Q: What chemical problem does this site on a CRM domain-containing protein pose for a nanobody?

A: It mixes hydrophobic side chains with glutamates and lysines, so a binder must cover oily surface while accommodating both kinds of charge. Every structure here, and every gain, loss or tie, is computed rather than measured.

Q: The target is: MTSKERAYLKSLASNIEPSFQVGKSSLTPEVTAAIAEAFNTKEIVKIAVLKNCFDDPKEIASMVAERTHSQVVQVIGRKIVLYKENKDKSRKNGSSAAEKQAGK

The starting nanobody is: QVQLVESGGGMVQPGGSLRLSCAASGFPIYFATMSWVRRAPGKGPEWVSSIRRFSGRTLYADSVKGRFTISRDNAKNTLYLQMNSLKPEDTALYYCAKNSIGDVRRYEDWGQGTQVTVSS

The two are predicted to dock like this:
């Protein structure tokens, strides 16, 4: 990942709320699997390391990135941002400008 | 402001070729996964092809594999769809779309579309 690509992802991630939390049990296989499944439909995932987690957020970031085959975009305080290119193009339907604007 | 402007549509005989263009502004196309989506008369939207952000990996619907080629020119900030061996069933309004990073199956911005008509 280039410096420009990372900077762009950091800017997008600033508007994303964490969708996963790591608490007193730290990084578990269950949370790791849930993050891996999220990458089936997402390319960026944000994790909050709660105050009751005593492991270092930077170490958690490295471990989860390796296990999910993703990349660490950013670790700021207790927030972790991961990126993974989605290889599966599962489409339930296509969105059209006319149809989505009218129906959504 | 993100804008996507499609062009290059028209009328062509079966077996013919067309090249669609999508001029993007408001964002660098290299940083976005981009798609072509088409809407045939009386039908819902159909995904045609995508090109991934960064890597530029390409994906195609089975109905167009081997006939259509998606590409991008990052310097011109333009997405392309080369359509060869066109068939009457390819007749549709073709849209350029910017995929959402939050959900790769959703589109956050669309163009107005360019009409492709394959007459037999």
């Amino acid at each position: 990942m280039t410096s420009k690509e990372r900077a762009y992802l950091k800017s997008l991630a600033s508007n994303i709320e964490p969708s996963f939390q790591v608490g007193k049990s730290s990084l578990t296989p269950e949370v790791t699997a849930a993050i891996a499944e999220a990458f089936n439909t997402k390319e960026i995932v944000k994790i909050a390391v709660l105050k009751n987690c005593f492991d270092d957020p930077k170490e958690i970031a490295s471990m989860v990135a390796e296990r999910t085959h993703s990349q660490v975009v950013q670790v700021i305080g207790r927030k972790i941002v991961l990126y993974k290119e989605n290889k599966d193009k599962s489409r339930k339907n296509g969105s059209s400008a006319a149809e989505k604007q009218a129906g959504k | 402001q993100v804008q996507l402007v499609e062009s290059g549509g028209g009328m062509v005989q079966p077996g013919g070729s067309l090249r669609l263009s999508c001029a993007a502004s408001g964002f660098p196309i290299y940083f976005a996964t981009m798609s072509w989506v088409r809407r045939a008369p009386g039908k819902g939207p159909e995904w045609v092809s995508s090109i991934r952000r960064f890597s530029g990996r390409t994906l195609y619907a089975d109905s167009v594999k081997g006939r259509f080629t998606i590409s991008r020119d990052n310097a011109k900030n333009t997405l392309y769809l080369q359509m060869n061996s066109l068939k009457p069933e390819d007749t549709a309004l073709y849209y350029c779309a910017k995929n959402s990073i939050g959900d790769v199956r959703r589109y956050e911005d669309w163009g107005q579309g360019t009409q492709v008509t394959v007459s037999s």

Numbering is sequential along each chain, not by an antibody scheme. The first trial changes the binder's Arg105 to Gly, in CDR3. Would that variant bind the target more or less tightly than the starting design?

A: Neither; it is predicted to be about the same, so Arg stays. Its contact with target Thr41 disappears and the pose shifts. New salt bridges to target Lys42 and Glu43 may offset the packing lost by binder Ile101 and Val104.

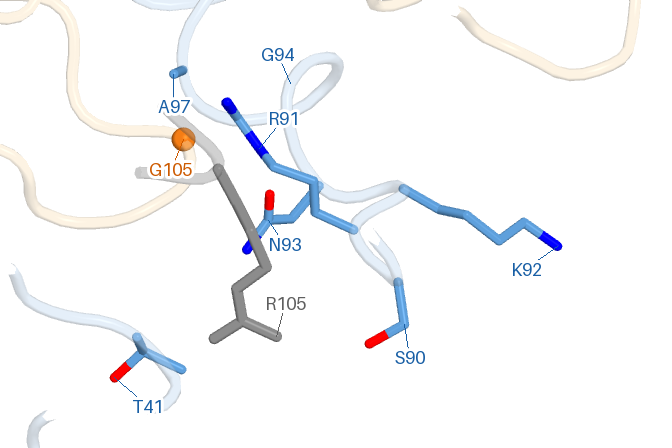
Arg105 to Gly, old side chain gray and new orange, with target Thr41, Ser90 through Gly94 and Ala97 in blue. Throughout, dashed lines are the polar contacts of just the one model drawn; the text follows the consensus of the predictions, so the two can differ.

Q: Does Phe54 to Ile, in CDR2, strengthen or weaken the complex?

A: It weakens the modelled complex greatly. Phe rests against target Glu5, Leu9 and Tyr83, whereas the Ile variant cannot be placed reliably. A branched chain probably cannot replace that flat ring.

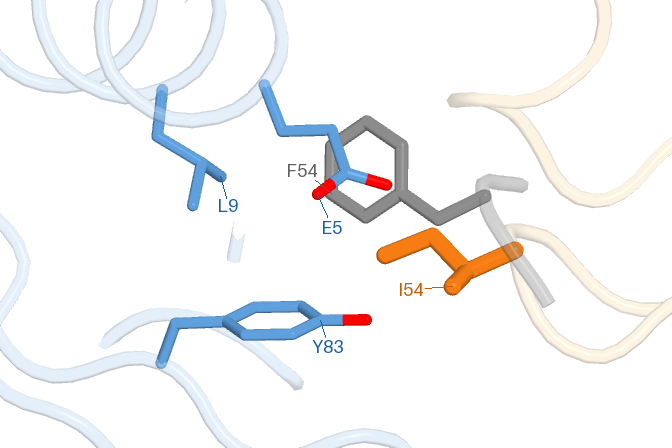
Phe54 to Ile, with target Glu5, Leu9 and Tyr83.

Q: Does Gly102 to Leu, in CDR3, improve binding?

A: Yes, predicted binding goes up, and Leu is kept. Gly only grazes target Thr41 and Lys42, while Leu reaches target Ile16, plausibly burying more hydrophobic surface. Binder Ile101 also gains packing against target Glu43.

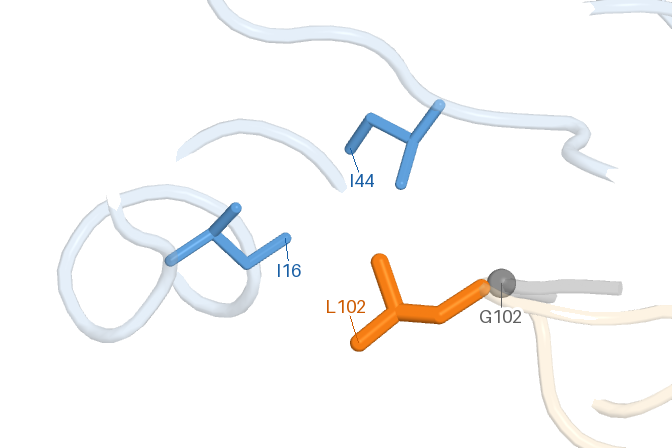
Gly102 to Leu, with target Ile16 and Ile44.

Q: Suppose Arg57 to Ala goes into CDR2. Is that an upgrade?

A: No, more of a wash in the prediction, so Arg remains. Ala gives up a salt bridge to target Glu85 and contact with target Lys87, suggesting that these add little on balance.

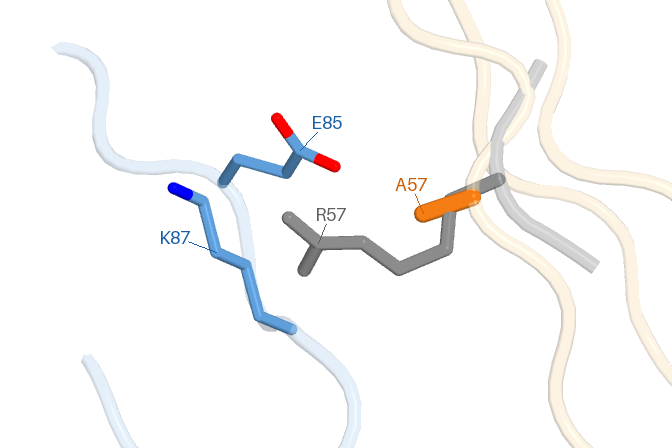
Arg57 to Ala, with target Glu85 and Lys87.

Q: What affinity change is expected from Arg52 to Leu together with Ser55 to Lys, both in CDR2?

A: A predicted increase, and both carry forward. Position 52 trades a hydrogen bond to the backbone of target Asn86 for packing against target Glu85 and Lys87. Position 55 loses its hydrogen bond to that glutamate and finds no lasting partner. Neither change can be credited alone.

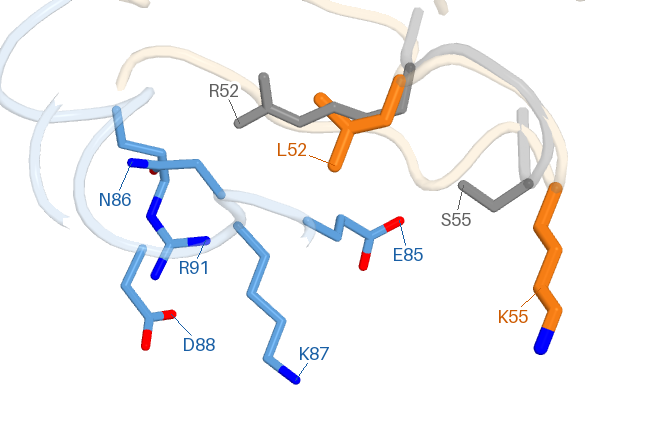
Arg52 to Leu and Ser55 to Lys, with target Glu85 through Asp88 and Arg91.

Q: Does Phe54 to Tyr retain, exceed or fall short of the binding of the best design so far?

A: It is predicted to fall far short. Phe's fit against target Glu5, Leu9 and Tyr83 gives way to an uncertain placement. There may be no room or partner for the added hydroxyl.

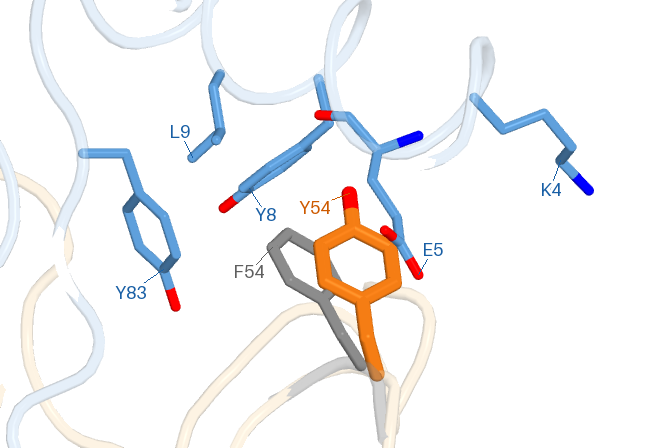
Phe54 to Tyr, overlaid on the earlier pose, with target Lys4, Glu5, Tyr8, Leu9 and Tyr83.

Q: Would the Asn99 to Glu variant, changed in CDR3, bind better or worse?

A: Better, by the prediction, and it becomes the best design so far. Asn has no consistent partner, whereas Glu forms a salt bridge with target Lys92, despite lying near the target's negative Glu43. Framework Trp47 of the binder also gains contact with target Lys89, so the bridge may be only part of the reason.

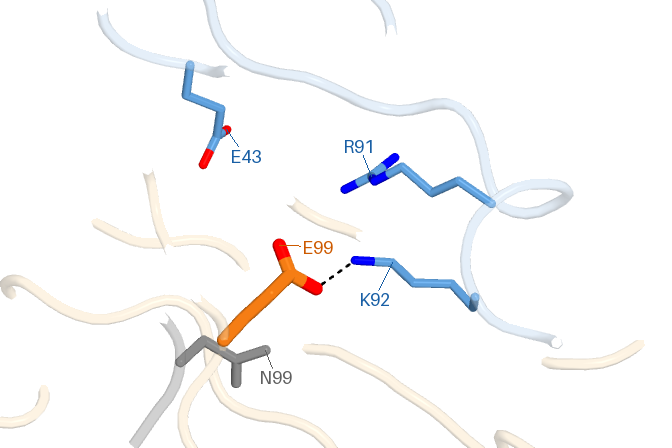
Asn99 to Glu, with target Glu43, Arg91 and Lys92.

Q: Does Asp103 to Thr, in CDR3, strengthen or weaken the complex?

A: It weakens the computed complex. Both residues merely brush target Thr41, but elsewhere binder Glu99 loses its salt bridge and binder Leu102 its backbone hydrogen bond to target Lys42. Asp may help shape the loop.

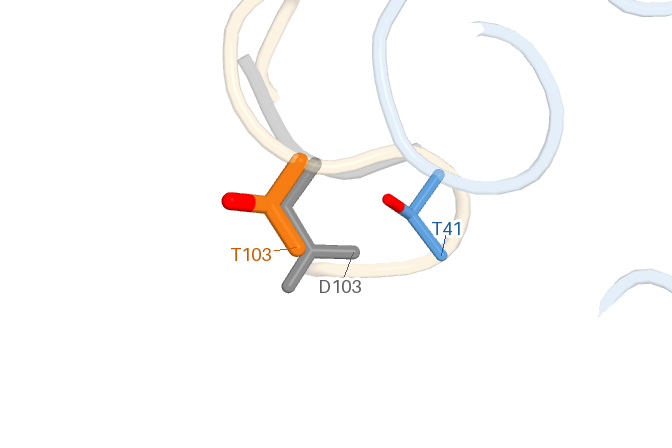
Asp103 to Thr, with target Thr41.

Q: Does Arg105 to Gln make the nanobody bind better?

A: No, predicted binding stays about the same, and Arg is retained. Contacts move from target Thr41 and Arg91 to Ser90 and Gly94, including a hydrogen bond to the serine's backbone. These may compensate for binder Glu99 losing its salt bridge.

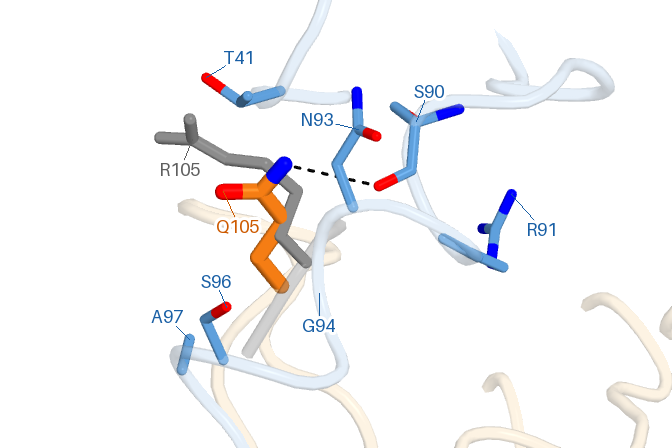
Arg105 to Gln, with target residues including Thr41, Ser90, Arg91 and Gly94.

Q: Would swapping Val104 to Pro, in CDR3, be an upgrade?

A: No, a predicted downgrade. Pro still lies against target Thr41, Glu43 and Asn86, but Val's backbone hydrogen bond with Thr41 is gone, as is binder Leu102's bond to target Lys42. Proline's rigid ring and missing amide hydrogen could explain both losses.

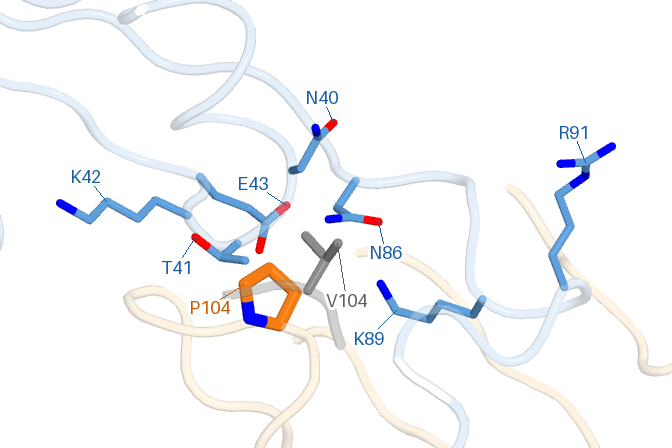
Val104 to Pro, with target Asn40 through Glu43, Asn86, Lys89 and Arg91.

Q: What is the expected affinity change for Asp103 to Ser?

A: A computed decrease. Ser skims target Thr41 just as Asp does, yet the binder's Glu99 bridge and Leu102 hydrogen bond vanish again. Ser is unbranched, so branching alone seems unlikely to explain the Thr result.

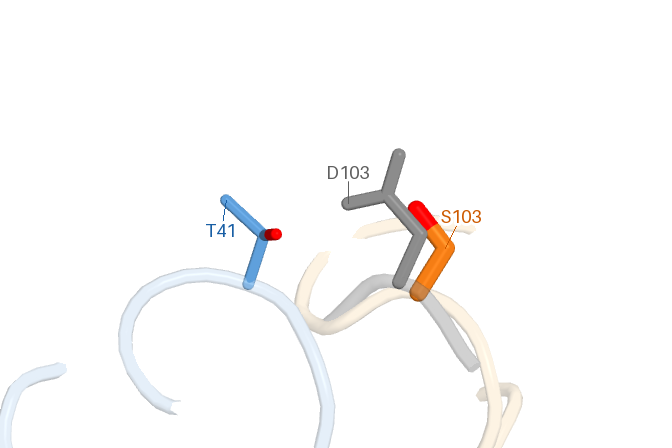
Asp103 to Ser, with target Thr41.

Q: Does Thr33 to Tyr, in CDR1, match, exceed or fall short of the best design so far?

A: It falls far short in predicted binding. Thr sits at the edge of contact with target Glu43 and Lys92, and with Tyr no dependable arrangement emerges. The large ring may crowd the interface.

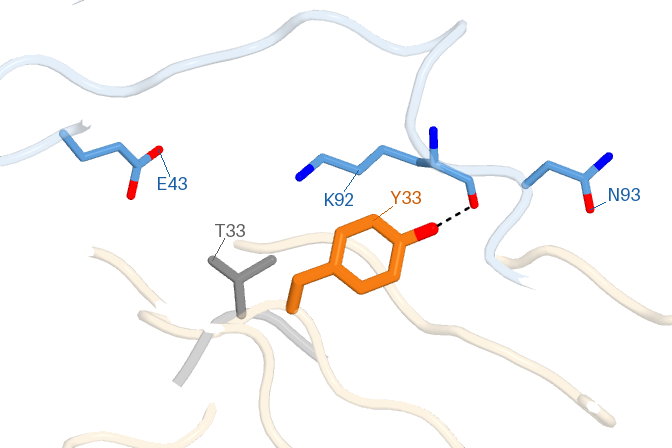
Thr33 to Tyr, with target Glu43, Lys92 and Asn93.

Q: Would the Tyr30 to His variant, also changed in CDR1, bind better or worse?

A: Neither, as modelled, so Tyr stays. Tyr touches and hydrogen-bonds to target Glu5, while His makes no persistent contact. That interaction appears dispensable.

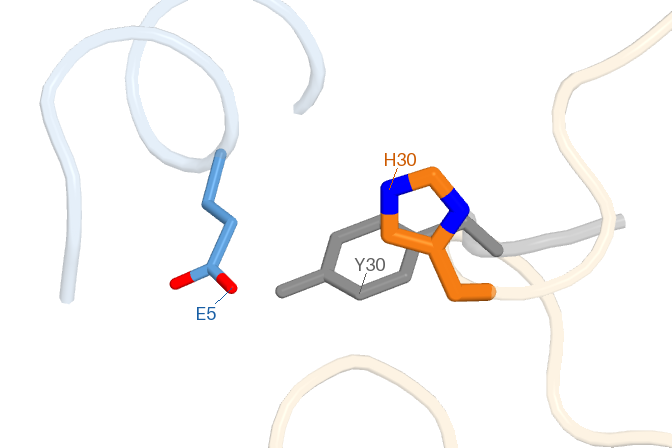
Tyr30 to His, with target Glu5.

Q: Does changing the binder's Glu99 to Tyr strengthen or weaken the complex?

A: It is predicted to weaken it. Tyr replaces the bridge to target Lys92 with packing and hydrogen bonds to the backbone of target Ser90 and Gly94. The pose shifts, binder Trp47 changes partners and binder Leu102 loses its hydrogen bond, costs that apparently outweigh the new contacts.

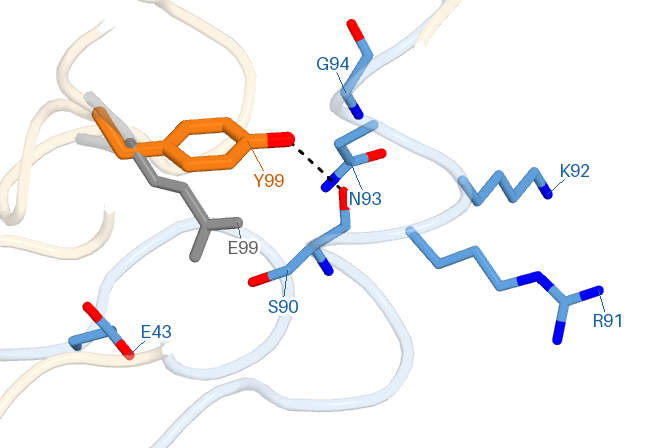
Glu99 to Tyr, with target Glu43 and Ser90 through Gly94.

Q: Does Asp103 to Glu improve binding?

A: No, it is expected to bind worse. The faint contact with target Thr41 persists, but the binder's Glu99 bridge and Leu102 hydrogen bond are lost once more. Charge alone seems insufficient; the loop may need Asp's shorter reach too.

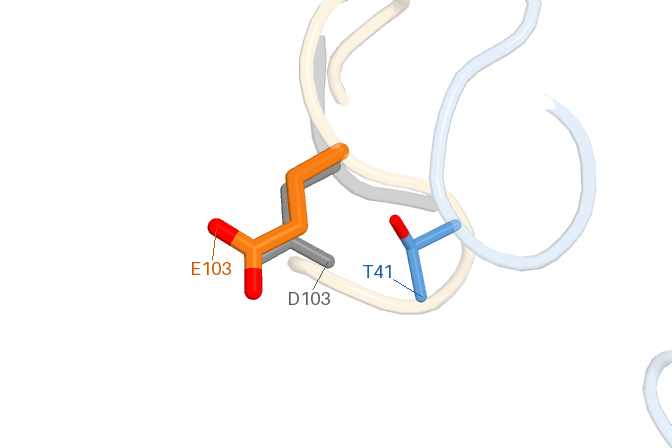
Asp103 to Glu, with target Thr41.

Q: Suppose Phe54 to Ala is paired with Tyr107 to Lys, a CDR3 change. Is that an upgrade?

A: No, a large predicted downgrade, with no trustworthy pose. Ala removes the ring that meets target Glu5, Leu9 and Tyr83, while Tyr107 hardly reaches target Lys92 and Ala97. The other trials at position 54 make the lost Phe the likelier cause, though this trial cannot separate the two changes.

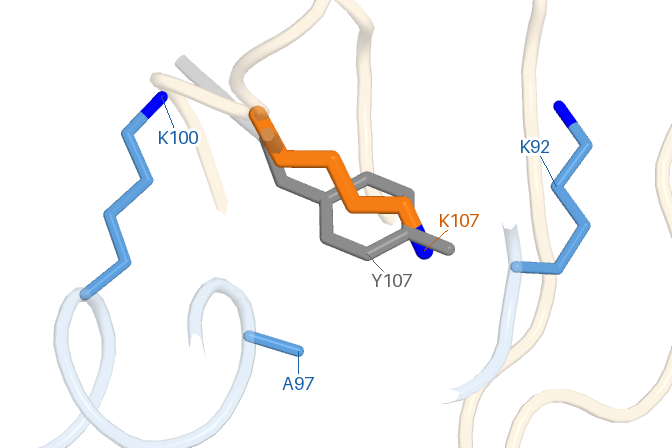
Tyr107 to Lys, overlaid on the earlier pose, with target Lys92, Ala97 and Lys100.

Q: Which design is best overall?

A: The one combining Arg52 to Leu, Ser55 to Lys, Asn99 to Glu and Gly102 to Leu. It is predicted to bind far better than the start, with a confidently modelled interface.

Its sequence is: QVQLVESGGGMVQPGGSLRLSCAASGFPIYFATMSWVRRAPGKGPEWVSSILRFKGRTLYADSVKGRFTISRDNAKNTLYLQMNSLKPEDTALYYCAKESILDVRRYEDWGQGTQVTVSS

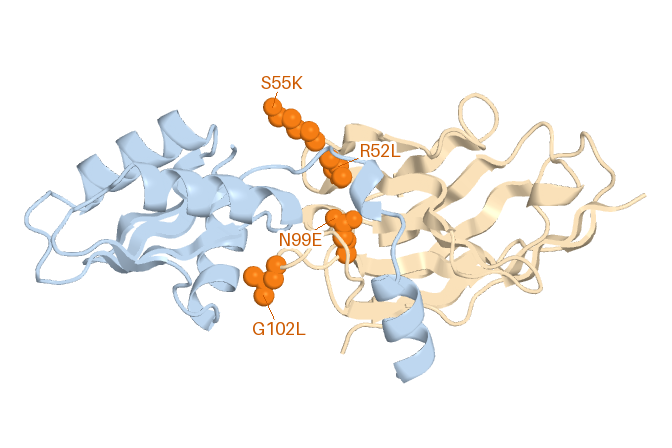
The whole final complex, target pale blue and binder pale orange, with side chains that differ from the start as orange spheres.

Q: What does this target want from a binder?

A: The predictions favor Phe at binder position 54, against target Leu9 and Tyr83, and a hydrophobic CDR3: Ile101 on target Leu12 and Ile44, Leu102 on target Ile16, and Val104 with its backbone bonded to target Thr41. They also favor Asp103, probably for loop shape, Glu99 facing target Lys92, and Leu52 with Lys55 as a pair. Binder Arg53 bridges to target Glu43, though no trial tests it.

Binder positions 30, 57 and 105 tolerate the replacements tried. The predictions argue against replacing the binder's Phe54 or Asp103, even with close relatives, and against Pro at 104 or a bulky Tyr at 33 or 99.